Q: What surface does the binder cover? The target is a PKD domain-containing protein from unclassified Acidobacteriota, possibly just one domain of it: MVPTPTWTPTPTPTPTRTATPSILTASFAVSSAAPYVGGAVQFTDTSAGVPRSWQWTFGDGASSTDRNPTHAYALRGAYTVTLRVGNATTTSQAIRTITVGARARRHLRRR

The starting design is a 63-residue minibinder: QEYRFGKATYRSAYAVMRRTARELGLDVDMTQARRQDGNLYFDLHLRDGRRVRFIFPVSPNDQ

Predicted starting complex, target first:
Amino acid sequence: MVPTPTWTPTPTPTPTRTATPSILTASFAVSSAAPYVGGAVQFTDTSAGVPRSWQWTFGDGASSTDRNPTHAYALRGAYTVTLRVGNATTTSQAIRTITVGARARRHLRRR
Amino acid sequence: QEYRFGKATYRSAYAVMRRTARELGLDVDMTQARRQDGNLYFDLHLRDGRRVRFIFPVSPNDQ
């Protein structure tokens, strides 16, 4: 048996449900994490804490202040997408990677 | 699961968080960052549905 490590992560206690205001916490959904070049991706704000502002960067140099933008990538690659949300007192960020593939070829089958 | 670290800036904490997540083999889908009560929290949502939290104390004076 391997001995216990020299440090042990602190377990997260089970939360008690209460009617407490949410902390501003950025979050978002994507319609595809693996789109093809030129394929539009819907980015949807799912943040908690009643954001008042949205700033997206899509990793290809483009940005948006829309709450729920669509965006298409011109080149294949891995892109880091960031949503920053803000209110009067604080900000929060959510970060994900989108992997864009070459143009889809619907009918390519192996014989 | 929570991991607690020493005092850091956002940039240094982000770098440590990224390195530590890689060393632990975590397959991260989304990272959420927020500040609360003198701490910087990173909540890592893994592709298998698990959540991992990294906590760094930060200076309250952000000059």

A: The site spans strands of the target and neighbouring loops. All structures and binding effects here come from computer models, not measurements. Each step mutates the template, the best design so far, and is compared with it.

Q: Would a binder with Y to R at position 14 and R to N at position 34 beat the starting template?

A: Probably not; it is predicted to fall short. The mutations sit in the first helix and second strand. Neither design docks convincingly, so contacts cannot explain the difference.

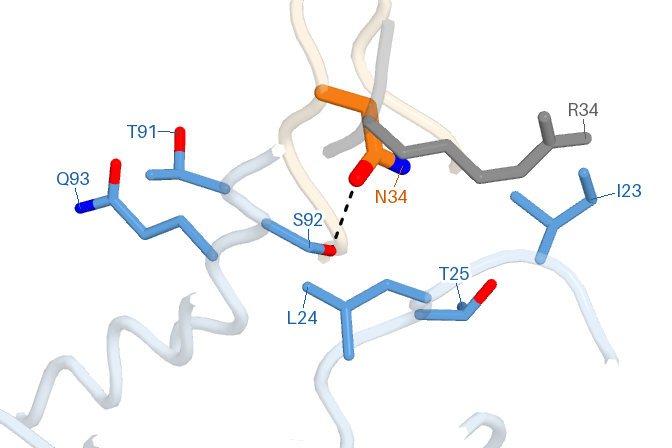
R to N at position 34 near target I23, T25 and S92, with the old side chain gray, the new one orange and target residues blue. The close-ups each come from a single predicted structure, whose polar contacts are dashed; the text follows the consensus of the predictions, so the two can differ.

Q: Does binding survive E to G at position 2 and D to S at position 29?

A: No, it is expected to weaken. The first and second strands each lose a negative charge, but no reliable pose shows whether that matters.

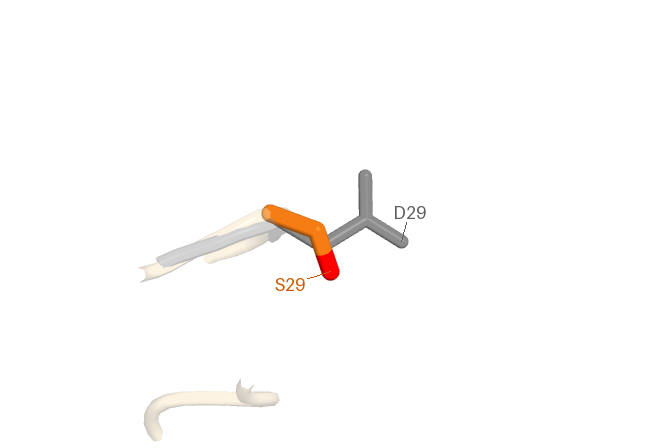
D to S at position 29, old binder overlaid on the new pose, with no target residue close enough to draw.

Q: Is binding better or worse with Y to R at position 10 and D to L at position 29?

A: Worse, by prediction. The helix trades a ring for a positive charge and the strand an acid for a hydrophobic group, with placement still uncertain.

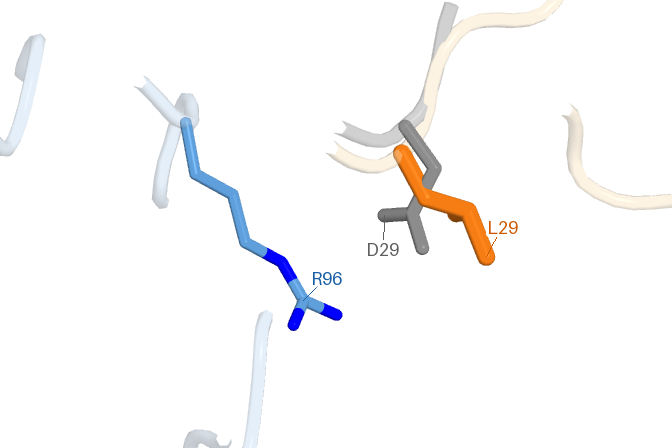
D to L at position 29, with target R96.

Q: Would M to Y at position 30 and T to I at position 31 outdo the template?

A: Probably not; predicted binding drops. Both residues generally suit strands, yet no trustworthy interface emerges.

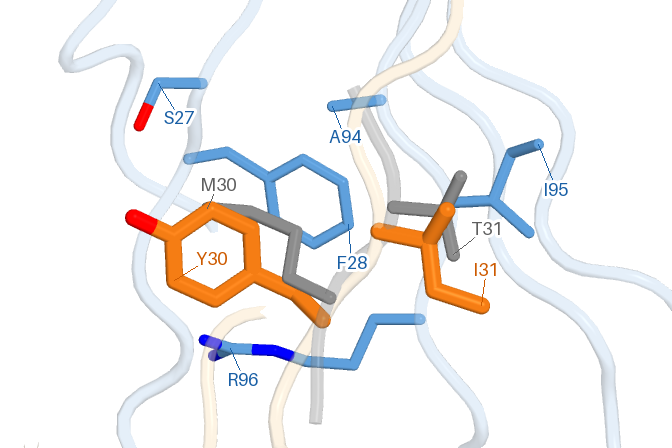
M to Y at position 30 and T to I at position 31, near target F28, I95 and R96.

Q: Does binding hold up with A to Q at position 33 and R to F at position 34?

A: Yes, and the predicted improvement is large. The second strand now docks convincingly. Binder Q33 pairs backbone to backbone with target Q93, also touches and hydrogen-bonds to it through a side chain, and makes a backbone hydrogen bond to target S92. Binder F34 rests against target I23 and T25, whose nonpolar surfaces plausibly suit a ring better than a charge. The mutations share the credit and enter the template together.

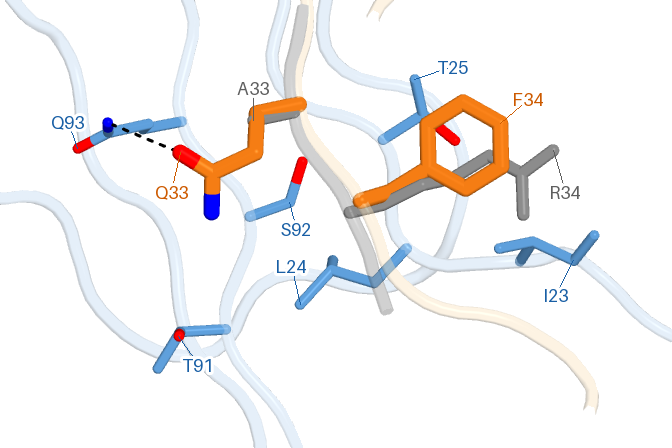
A to Q at position 33 and R to F at position 34, near target I23, T25, S92 and Q93.

Q: Which way does binding go with Q to Y at position 32 and F to R at position 34?

A: Far worse, in the model. Binder Q32 lies against target T25 and hydrogen-bonds to the backbone of target A26. With both it and F34 replaced, the docking becomes unreliable; either mutation could be responsible.

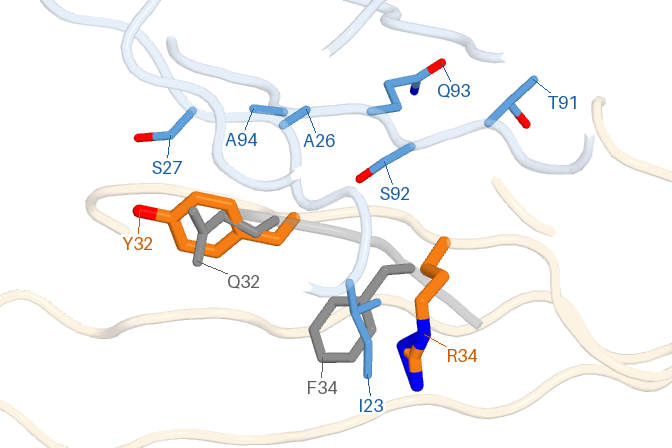
Q to Y at position 32 and F to R at position 34, near target I23, A26 and S92.

Q: Would F to E at position 34 alone beat the template?

A: Probably not; it is predicted to fall far short. The ring's contacts with target I23 and T25 give way to no dependable pose. A carboxylate prefers water, so it is presumably a poor cover for that patch.

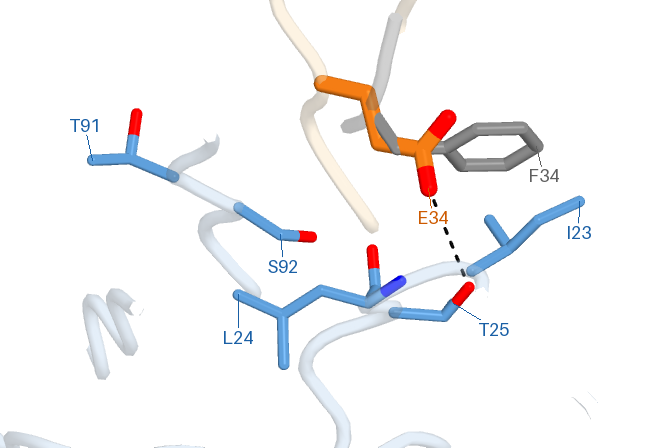
F to E at position 34, near target I23, L24 and T25.

Q: Does binding survive D to Y at position 29 and Q to L at position 32?

A: No, it weakens sharply in the prediction. Binder D29 forms a salt bridge with target R96, which tyrosine cannot make, and leucine lacks the amide for bonding to target A26. The pose becomes uncertain, perhaps from either loss.

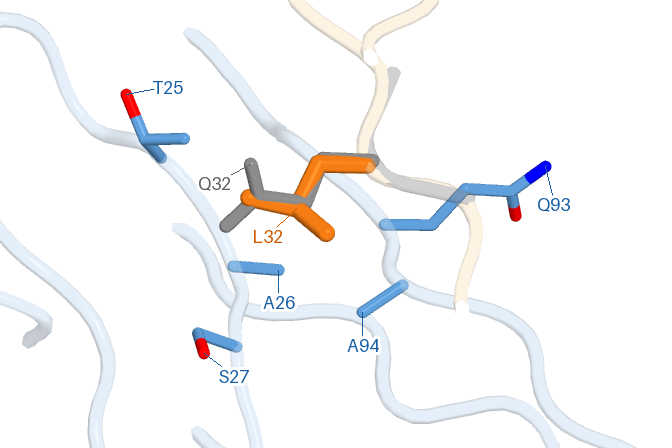
Q to L at position 32, overlaid on the earlier pose, near target T25 and A26.

Q: Better or worse with F to A at position 34 and R to Q at position 35?

A: Much worse, by prediction, with no settled pose. Binder R35 only grazes target I23, so shrinking the ring that covers target I23 and T25 seems the likelier cause, though this step cannot separate them.

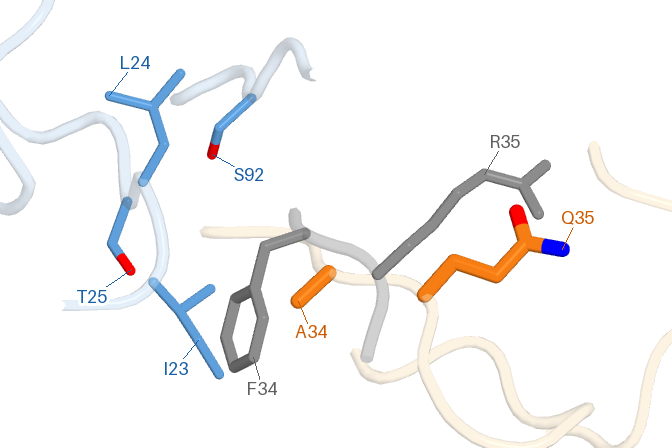
F to A at position 34 and R to Q at position 35, near target I23 and T25.

Q: Would Q to V at position 33 bind better than the template?

A: Most likely, yes, the model says. Valine gives up the side-chain hydrogen bond to target Q93 but still nestles against it and keeps the backbone bonds to target S92 and Q93. Its branched shape favors strands, which may steady the pairing. V33 joins the template.

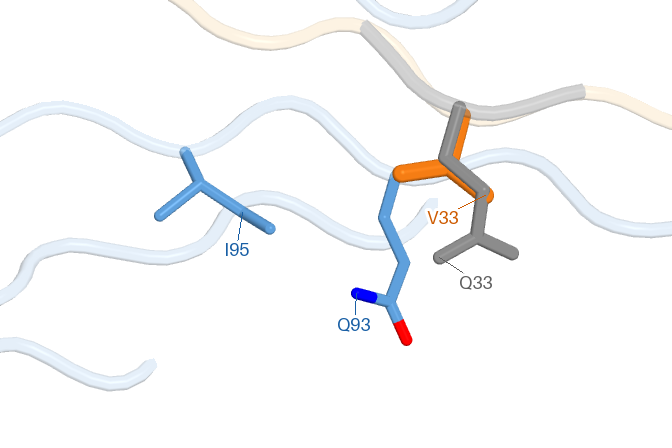
Q to V at position 33, with target Q93 and I95.

Q: Does binding stay intact with just F to R at position 34?

A: No, a steep decline is predicted. Where the ring presses against target I23, arginine merely brushes target I23, T25 and S92. Binder Q32 also loses its packing against target T25, and binder Q36 against target I23, suggesting the ring supports its neighbours.

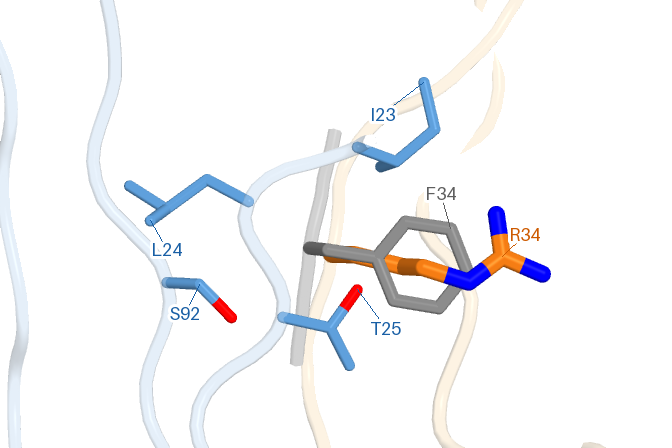
F to R at position 34, near target I23, T25 and S92.

Q: How does binding fare with Q to R at position 32 and F to Y at position 34?

A: Far worse, as computed. Binder R32 keeps glutamine's contacts with target T25 and A26, while binder Y34 leans on target T25 instead of I23, and the pose moves. The added charge or hydroxyl may fit badly, but the contacts hardly explain so large a drop.

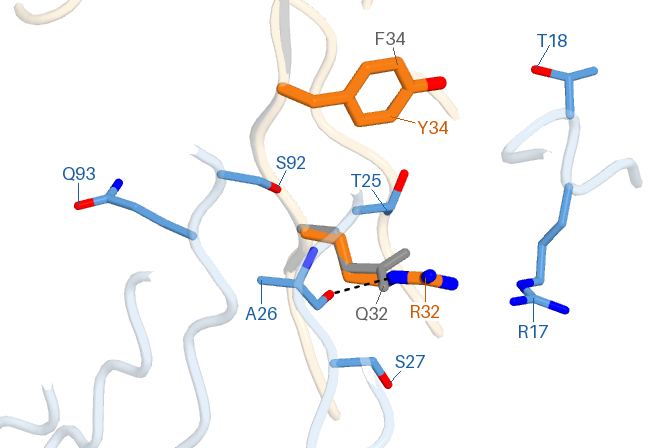
Q to R at position 32 and F to Y at position 34, old binder overlaid on the new pose, near target T25 and A26.

Q: Would T to I at position 31 with Q to Y at position 36 beat the template?

A: Most likely, yes; predicted binding improves. Binder I31 keeps the backbone pairing with target I95. Binder Y36 retains glutamine's contact with target I23 and adds target P15, and aromatic rings often stack well against proline. The pose adjusts, and neither mutation is isolated. Both are carried forward.

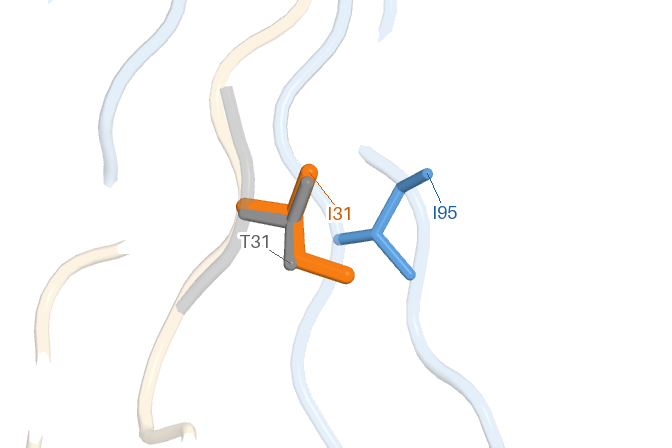
T to I at position 31, old binder overlaid on the new pose, with target I95.

Q: Does binding survive Q to P at position 32?

A: No, it is expected to weaken greatly. Proline loses the hydrogen bond to target A26 and only skims target T25; it probably distorts the strand too. In the shifted pose, binder M30 gains contact with target F28, and binder F34 with target I23 and T25, without compensating.

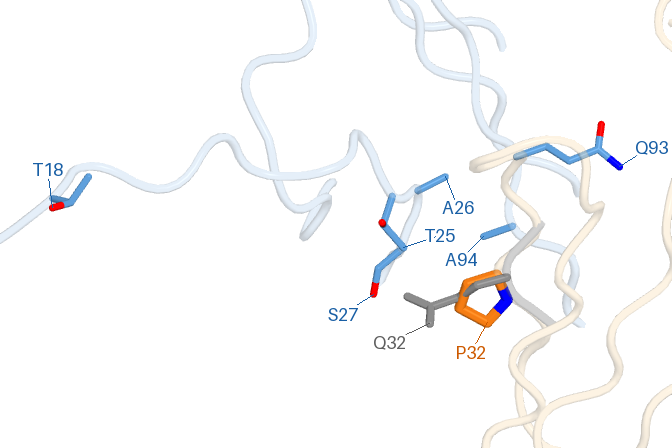
Q to P at position 32, near target T25, A26 and Q93.

Q: Better or worse with F to R at position 34 and N to D at position 61?

A: Worse, the model indicates. Position 61, in a loop, makes no lasting target contact either way. Binder F34 touches the target only lightly in this template, and arginine does settle against target I23. But the pose shifts, binder Q32 and Y36 lose their packing against target T25 and I23 respectively, and binder R35 nears target R84, a likely repulsion.

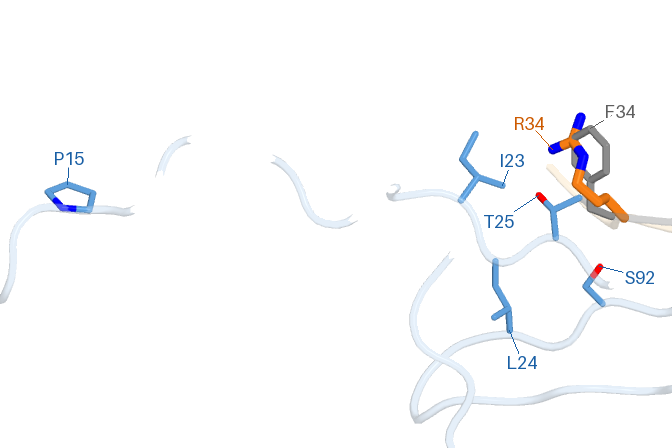
F to R at position 34, near target P15, I23 and T25.

Q: Would F to P at position 34 with D to I at position 43 outdo the template?

A: Probably not; the predicted shortfall is large. The pose moves and binder P34 just grazes target S92. On the third strand, binder I43 loses aspartate's faint contact with target T18. These contacts are slight, so strand disruption by proline may matter more.

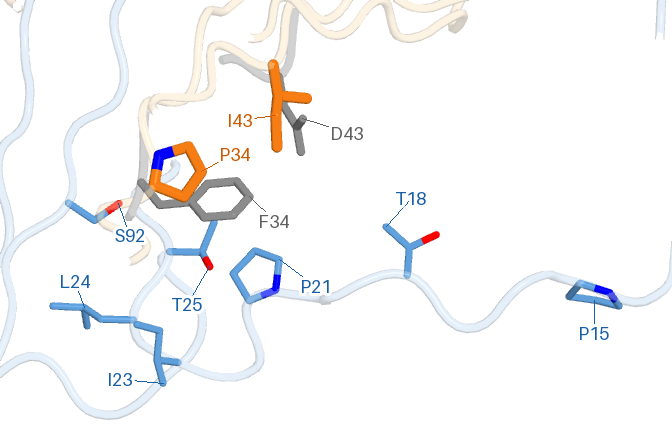
F to P at position 34 and D to I at position 43, near target T18, I23 and S92.

Q: Does binding hold with D to E at position 29 and Y to E at position 36?

A: No, it weakens in the model. Binder E29 preserves the salt bridge to target R96. Binder E36 still meets target I23 but loses target P15 as the pose shifts, making the missing ring the likelier cause, though unproven.

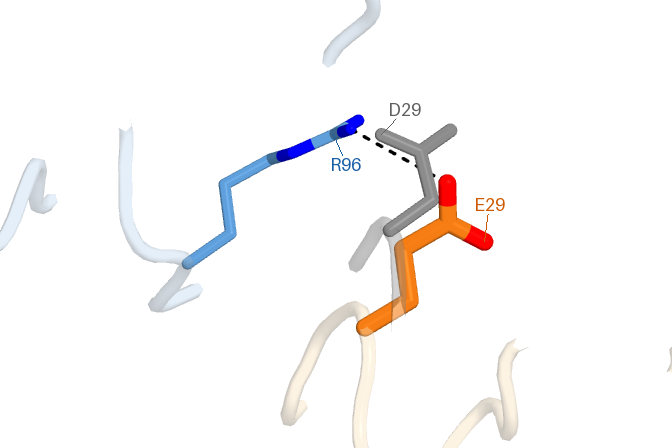
D to E at position 29, with target R96.

Q: Does binding get worse or better with R to S at position 4?

A: Most likely neither; the predictions are about even. Binder R4, on the first strand, has no consistent target contact, and serine only brushes target T6 in a shifted pose. The template stays.

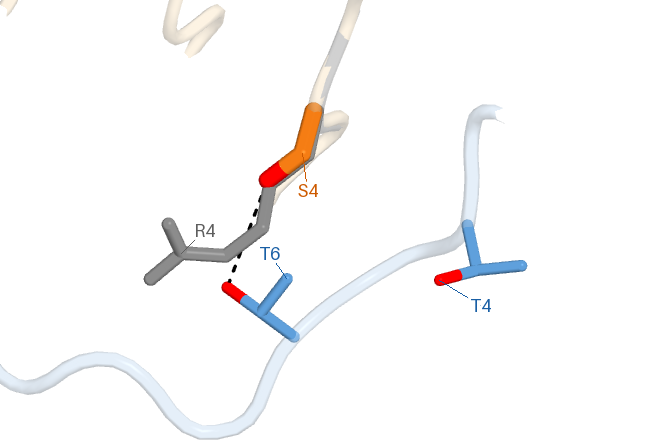
R to S at position 4, old binder overlaid on the new pose, near target T4 and T6.

Q: Which design comes out best?

A: The one carrying I31, V33, F34 and Y36, which has a confident modelled interface and is predicted to bind far better than the start: QEYRFGKATYRSAYAVMRRTARELGLDVDMIQVFRYDGNLYFDLHLRDGRRVRFIFPVSPNDQ

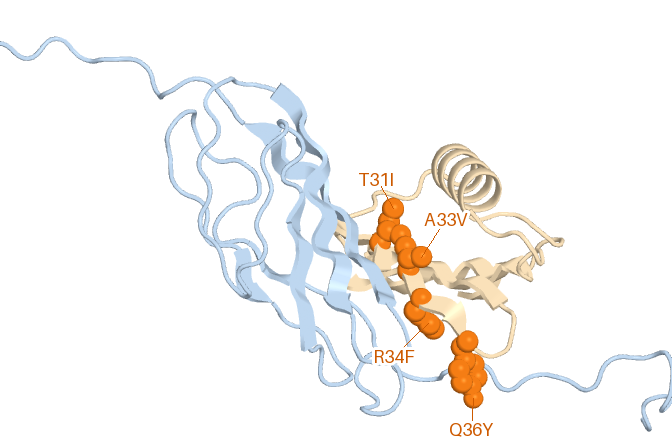
The final complex, target pale blue and binder pale orange, with side chains that differ from the start as orange spheres.

Q: What does this target want from a binder?

A: The predictions favor a strand that pairs with the target's backbone at Q93 and I95, with branched, strand-forming residues at binder positions 33 and perhaps 31. Along it, they favor an acid at 29 facing target R96, glutamine at 32 reaching target T25 and A26, phenylalanine at 34 near target I23, and an aromatic at 36 against target P15 and I23.

Other binder residues round out the modelled interface: M30 lies against target S27, A94 and R96, Y10 hydrogen-bonds to target Q93, Y14 covers target I95, and Y41 meets target P15.

The predictions disfavor proline in the pairing strand and charge at position 34. Every variant that replaces F34 fares worse, even when its direct contacts look light.